Designing a minibinder against ribosomal protein uS17

Our target is uS17, a protein of the small ribosomal subunit of Nitratidesulfovibrio vulgaris. The site spans strands and loops, mixing hydrophobic side chains with many arginines and lysines.

The target sequence: MSEATYQRKGRTLVGIVVSDKNDKTIVVRVETLVKHPLLKKYVRRRKKFTAHDPMNECGIGDKVKIIEFRPLSRNKRWHLESILEKAV

The starting minibinder, 94 residues long: HGKSPALLAEEAYQFRLLDRAIDYYMAIQENLERAGTSAAGAREPRNSRRERREYARDARENRRQARRLKRKEGAVVRLYVESNRRIEALRRQQ

This is the structural model for those sequences.
């Protein structure tokens, strides 16, 4: 079996799982402080990302890292990369 | 004796401009990152000729979109700077 040998890491995000209702799918809320380099001001951004969780490993409240996967069809996709902290 | 209605309105407007500028900035960075990844794929000798052409096309498309977004961001930044000047003037009147 040949693994994809050219696969650069896409952008990664860290967030909290807020939904796991759909099979093999999680919704992750990501919150960051974003600084505009010219205006020198910070704005907090909260955004939900749908990510693929093929083994159904995640539960609501888990802190996870997701990675951007960009298919050639230009559909934007995110995949679970790792679980950083399990909810209690 | 609090802030004037004009100052409050201008501050609210300026926040909306900042919010939009941040959205454009983030979208620009996302497109540039994707373009860089696609450009690397277009140069990878282990990718097929068809795959390399597709990566090259994708890189060009993302760069074009980033340029378009940069123009929109620039317009918003200009408005922010103008708004900031009005805010400074209004604050000096207090």
């Amino acid at each position: 079996m040949s693994e994809a040998t050219y696969q650069r890491k896409g952008r990664t995000l860290v967030g909290i799982v807020v939904s796991d209702k759909n099979d093999k799918t999680i919704v992750v809320r990501v919150e960051t402080l974003v600084k505009h380099p010219l205006l020198k001001k910070y704005v907090r951004r909260r955004k939900k990302f749908t990510a693929h969780d093929p083994m159904n490993e995640c539960g609501i409240g888990d802190k996870v890292k997701i990675i951007e996967f960009r298919p050639l069809s230009r559909n934007k996709r995110w995949h679970l990369e790792s679980i950083l902290e399990k909810a209690v | 004796h609090g802030k004037s209605p004009a100052l409050l309105a201008e501050e609210a407007y300026q926040f909306r401009l900042l919010d939009r500028a941040i959205d454009y900035y983030m979208a620009i960075q996302e497109n540039l990152e994707r373009a860089g990844t696609s450009a690397a794929g277009a140069r990878e000798p282990r990718n097929s000729r068809r795959e390399r052409r597709e990566y090259a096309r994708d890189a060009r498309e993302n760069r074009r979109q980033a340029r378009r977004l940069k123009r929109k961001e620039g317009a918003v930044v200009r408005l922010y700077v103008e708004s900031n000047r009005r805010i400074e003037a209004l604050r000096r009147q207090q």

Every structure and binding effect here is computed, and none is measured. Edits are always to the binder, and each variant is compared with the parent sequence, the best design so far.

Binder Leu18 rests against target Leu39, Lys41 and Val43, and binder Met26 against target Val34 and Arg45. Is binding preserved with Leu18→Val and Met26→Phe, both in the first helix? No, it is predicted to drop, and the parent stays. The variant cannot be placed reliably on the target, so we have no contacts to explain the loss and cannot single out either edit.

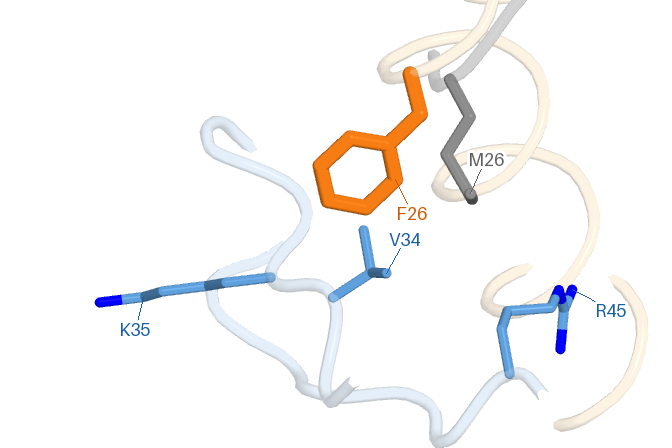
Met26→Phe, overlaid on the parent's pose near target Val34, Lys35 and Arg45, with the old side chain gray, the new one orange and target residues blue. Dashes in these pictures mark polar contacts in a single prediction; the text counts only contacts that most of the models share.

In the second helix, binder Asp58 only grazes target Arg74. Would the Asp58→Ala variant outcompete the parent sequence? Plausibly not; they are predicted to be evenly matched, so we keep Asp58. The binder shifts, and alanine brushes target Leu72. Apparently one marginal contact is as good as another here.

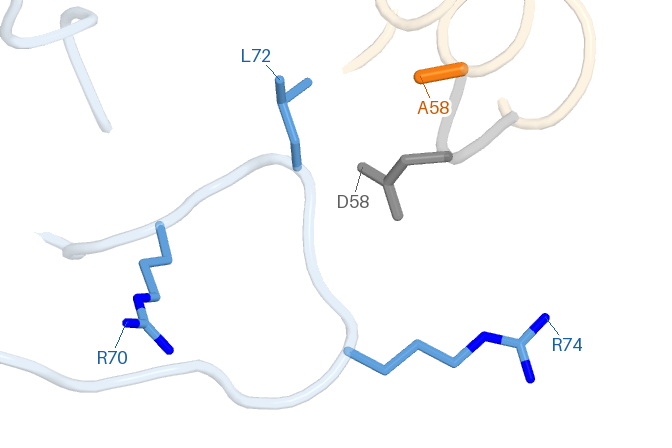
Asp58→Ala beside target Arg70, Leu72 and Arg74.

Binder Arg34, in the first helix, lies against target Arg70 and near Lys76. What is your verdict on Arg34→Asp: tighter, looser or the same? Tighter, by prediction, and this becomes the parent. Aspartate forms salt bridges with target Arg11, Arg70 and Lys76 and a backbone hydrogen bond to Arg70, though it sits near the target's Glu68. Binder Thr37 and Ser38 also reach Arg70. Removing a positive charge from this positive cluster probably relieves repulsion.

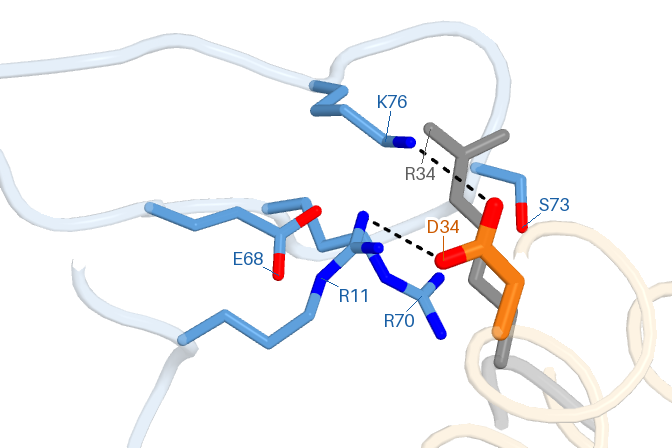
Arg34→Asp among target Arg11, Glu68, Arg70 and Lys76.

Binder Ser38 now hydrogen-bonds to target Arg70, while Arg46 in the binder's loop leans on target Tyr6. Is the binder improved by Ser38→Asn with Arg46→Glu? It appears not; modelled binding worsens, and both are dropped. Asparagine scarcely reaches Arg70, glutamate finds no lasting partner, and binder Glu44 and Asn47 lose contacts with Tyr6. Either edit could be responsible.

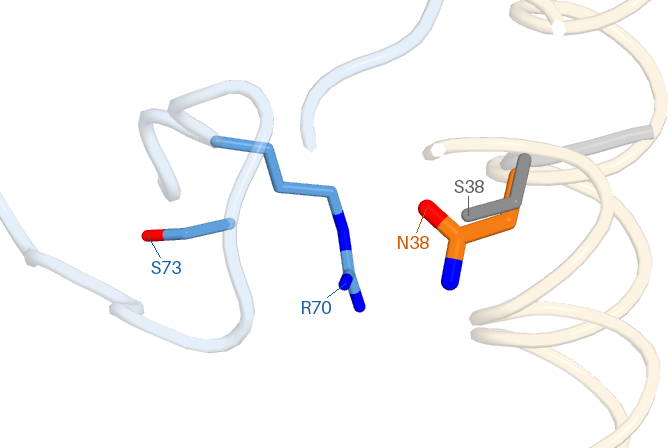
Ser38→Asn beside target Arg70 and Ser73.

Asn47 in the binder's loop touches target Thr5 and hydrogen-bonds to the backbone of Tyr6. In the second helix, binder Tyr55 touches target Thr5, Pro71 and Leu72, bonding to the Pro71 backbone, and binder Val77 meets target Leu39. Do Asn47→His, Tyr55→Phe and Val77→Leu together weaken or strengthen binding? They weaken it greatly in the prediction, so the parent stands. Histidine makes no stable contact, phenylalanine keeps only Leu72, and leucine adds target His36. The salt bridge from binder Asp58 to target Arg70 also goes. Phenylalanine lacks tyrosine's hydrogen-bonding hydroxyl, which may matter, but the three edits cannot be separated.

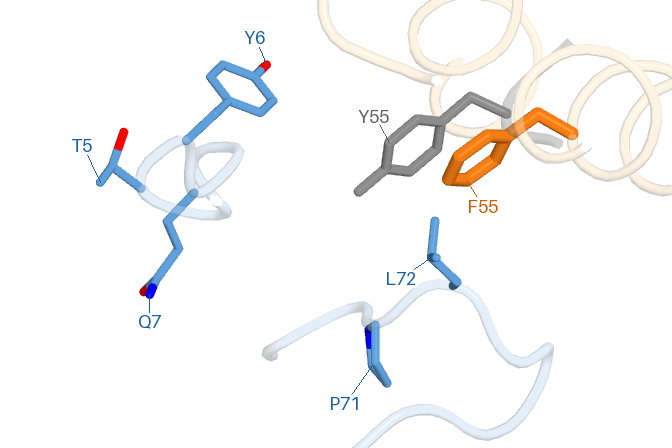
Tyr55→Phe near target Thr5, Pro71 and Leu72.

Return to binder Met26, lying across target Val34 and Arg45. Would ordering Met26→Val give us a better binder? No, we expect a worse one, and methionine stays. Valine touches the same pair, but binder Asp19 loses its bonds to Arg45, and binder Glu30 its salt bridge to target Lys76. A long, flexible side chain may seat this helix better than a short, branched one.

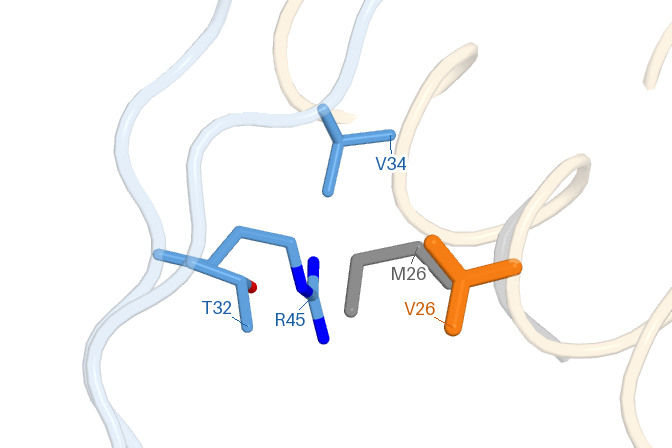
Met26→Val beside target Thr32, Val34 and Arg45.

Consider binder Asn47 alone, with its hold on target Thr5 and Tyr6. Is binding preserved in the Asn47→Val variant? Yes, predicted binding is essentially preserved, and the parent is unchanged. Valine only skims Tyr6, and several neighboring contacts disappear. The asparagine's hydrogen bond therefore seems dispensable.

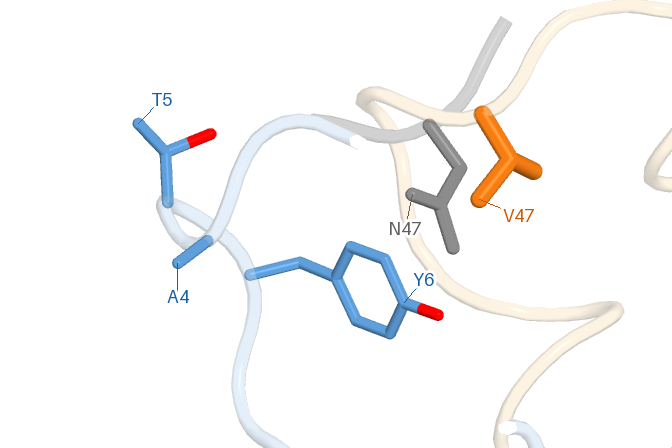
Asn47→Val beside target Ala4, Thr5 and Tyr6.

In the binder's first helix, Glu33 forms a salt bridge with target Arg11, and Ala40 has no regular partner; in its second, Glu51 hydrogen-bonds to target Thr5. Would a variant with Glu33→Tyr, Ala40→Gln and Glu51→Gln outcompete the parent sequence? Yes, the prediction is that it plausibly would, and all three carry forward. Tyrosine lies against target Arg8 and Arg11, with a backbone hydrogen bond to Arg8. Binder Gln40 also meets Arg8, while binder Gln51 touches target Glu3 and bonds to the backbone of Ala4. Wider coverage of the target's N-terminal stretch may explain the shared gain.

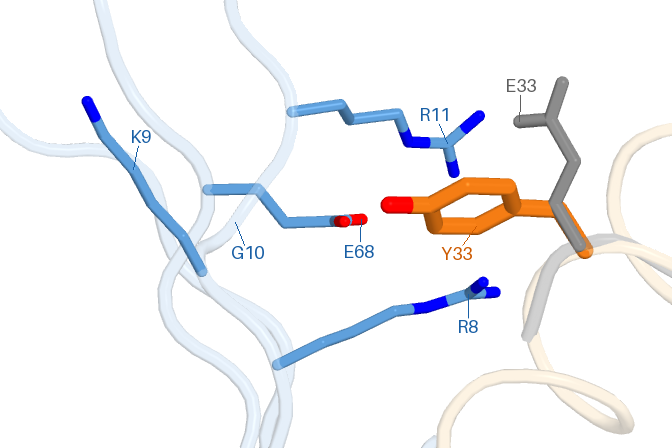
Glu33→Tyr near target Arg8, Lys9, Arg11 and Glu68.

Binder Ile22, in the first helix, nestles among target Val34, His36, Val43 and Arg45. Your verdict on Ile22→Val: tighter, looser or the same? Computed binding is tighter, and valine joins the parent. It keeps the first three contacts, and binder Asp34 regains a backbone hydrogen bond to target Arg70 that the previous variant lost. With one carbon fewer, the helix may settle more comfortably against the strands.

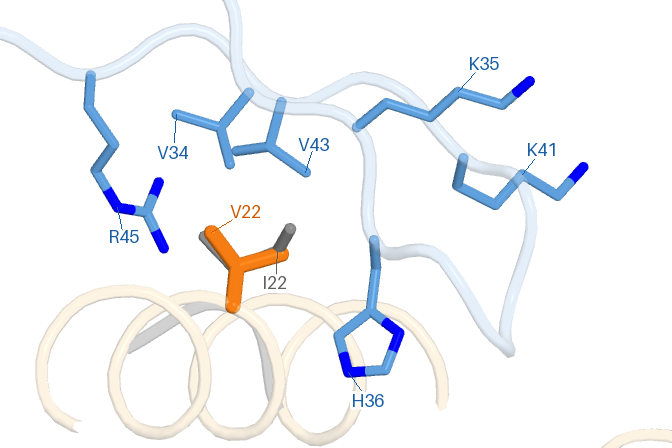
Ile22→Val among target Val34, His36, Val43 and Arg45.

Next door, binder Asp23 forms a salt bridge with target Arg45. Is the binder improved by Asp23→Glu? It appears not; predicted binding hardly changes, and aspartate stays. The bridge survives, although a few contacts elsewhere lapse, suggesting that either acid can reach this flexible arginine.

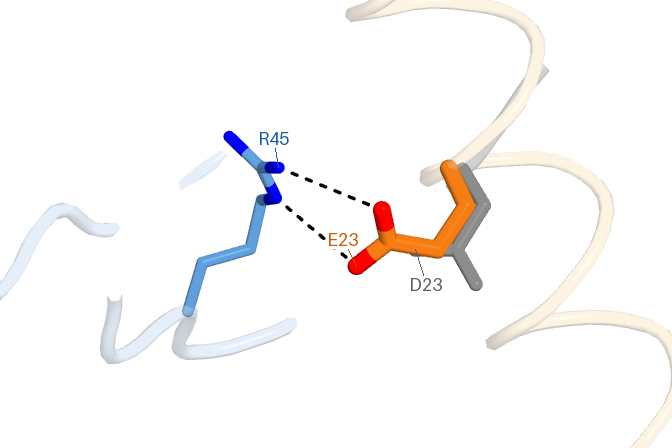
Asp23→Glu beside target Arg45.

Binder Val22 now sits against target Val34, His36 and Val43. Does Val22→Tyr weaken or strengthen binding? It weakens modelled binding, so valine remains. Yet tyrosine adds contacts with target Lys35, Leu39 and Arg45, and hydrogen bonds to the backbones of His36 and Lys41. These contacts do not explain the loss; perhaps accommodating the bulky ring costs more than they return.

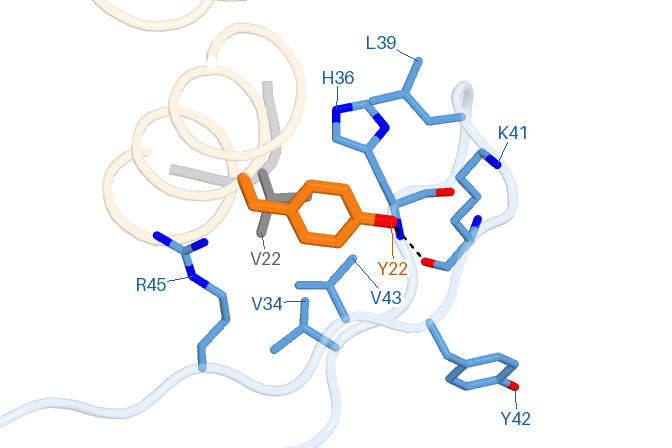
Val22→Tyr among target Val34, His36, Leu39, Lys41 and Val43.

Ser48, in the binder's loop, is just within reach of target Glu3. Would ordering Ser48→Asn give us a better binder? No, an equivalent one is predicted, and we keep serine. Asparagine hydrogen-bonds to Glu3, but such a bond may do little more than replace one to water.

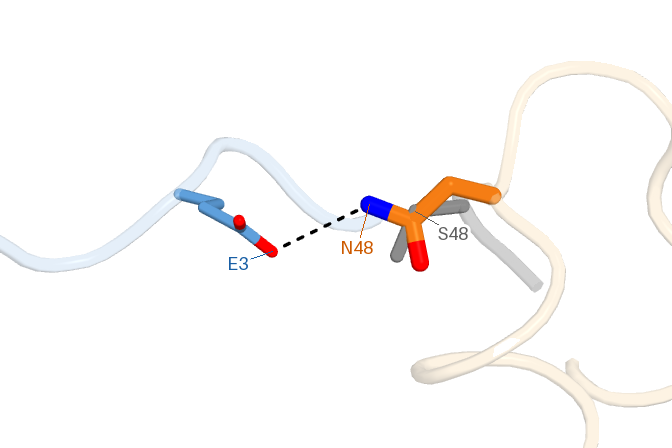
Ser48→Asn beside target Glu3.

Binder Tyr80, in the second helix, rests on target Leu39. Is binding preserved in the Tyr80→Thr variant? No, computed binding is reduced, and tyrosine stays. Threonine still touches Leu39, but probably covers that hydrophobic side chain less well than a broad ring does.

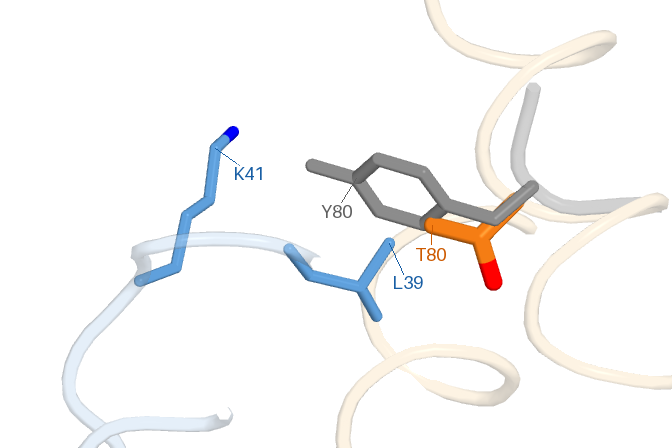
Tyr80→Thr beside target Leu39 and Lys41.

Binder Asp34 currently pairs with target Arg11 and Lys76, touches Ser73 and makes its backbone bond to Arg70. Would the Asp34→Asn variant outcompete the parent sequence? Plausibly not; they look evenly matched in the prediction, and aspartate is retained. Asparagine hydrogen-bonds to Lys76 and gives up the salt bridges. This suggests that the earlier gain here owes more to removing arginine than to adding negative charge.

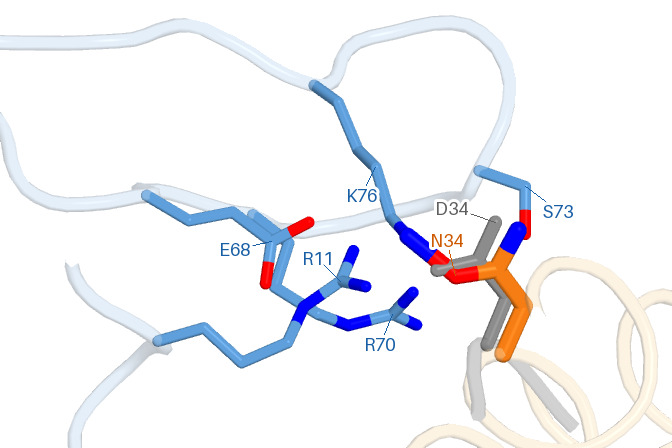
Asp34→Asn among target Arg11, Arg70, Ser73 and Lys76.

In the first helix, binder Asp19 holds target Arg45 through a salt bridge and a backbone hydrogen bond; in the second, binder Val81 has no consistent contact. What is your verdict on Asp19→Val with Val81→Arg: tighter, looser or the same? Tighter, as modelled, and both enter the parent. The new valine merely brushes target Val43 and Arg45, and the arginine grazes target Leu38 and Leu39. Binder Arg50 gains a salt bridge to target Glu3, while binder Glu30 loses one to target Arg11. These exchanges offer no clear explanation, and neither edit can take the credit alone.

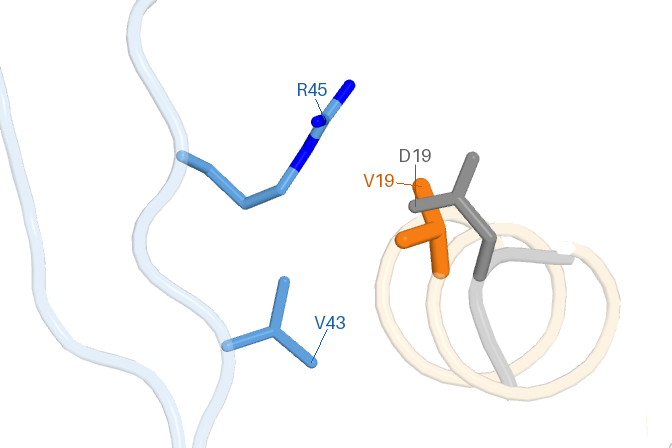
Asp19→Val beside target Val43 and Arg45.

In this parent, binder Val22 touches target Val34, His36, Val43 and Arg45, and binder Arg46 still leans on target Tyr6. Is the binder improved by Val22→Ile with Arg46→Glu? It appears not; predicted binding worsens, and neither is kept. Isoleucine adds target Lys35, glutamate lets go of Tyr6, and binder Tyr33 and Thr37 lose hydrogen bonds to target Arg8. The result fits the earlier preference for valine, though the loop edit may contribute too.

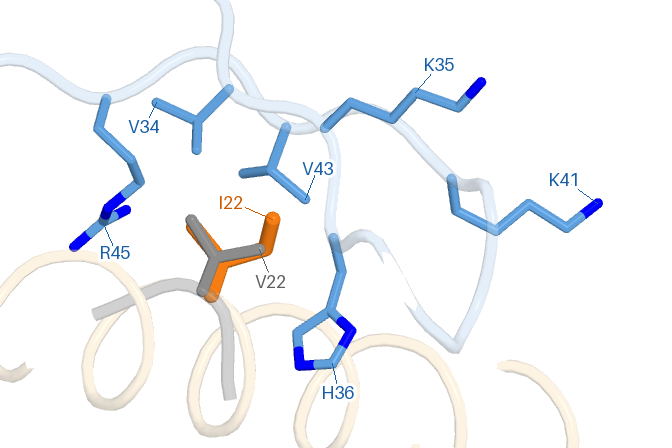
Val22→Ile among target Val34, Lys35, His36, Val43 and Arg45.

The best design of the series carries Asp19→Val, Ile22→Val, Glu33→Tyr, Arg34→Asp, Ala40→Gln, Glu51→Gln and Val81→Arg. It is predicted to bind far better than the starting design, and its interface is modelled with confidence.

Its sequence: HGKSPALLAEEAYQFRLLVRAVDYYMAIQENLYDAGTSAQGAREPRNSRRQRREYARDARENRRQARRLKRKEGAVVRLYRESNRRIEALRRQQ

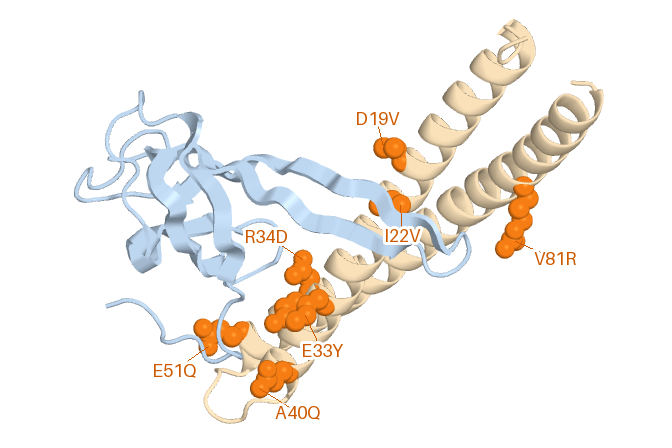
The whole final complex, with the target pale blue, the binder pale orange and side chains that differ from the start as orange spheres.

So what does this target want from a binder? The predictions favor well-fitted hydrophobic cover over target Val34, His36, Leu39 and Val43, supplied by binder Leu18, Val22, Tyr25, Met26, Val77 and Tyr80. Size appears to matter at each tested spot: valine beats isoleucine and tyrosine at binder position 22, methionine beats valine at 26, and tyrosine beats threonine at 80. Beside this patch, either acid at binder position 23 can pair with target Arg45.

Facing target Arg11, Arg70 and Lys76, the predictions favor aspartate or asparagine at binder position 34 and argue against arginine. Binder Tyr33, Gln40 and Gln51 are favored as a group along the target's N-terminal stretch, and binder Val19 and Arg81 as a pair. It seems prudent to keep the binder's Leu18, Ser38, Arg46, Tyr55 and Val77, although their replacements lose only in combination. Above all, the predictions warn against adding bulk simply to make more contacts, and against placing positive charge in the target's basic cluster.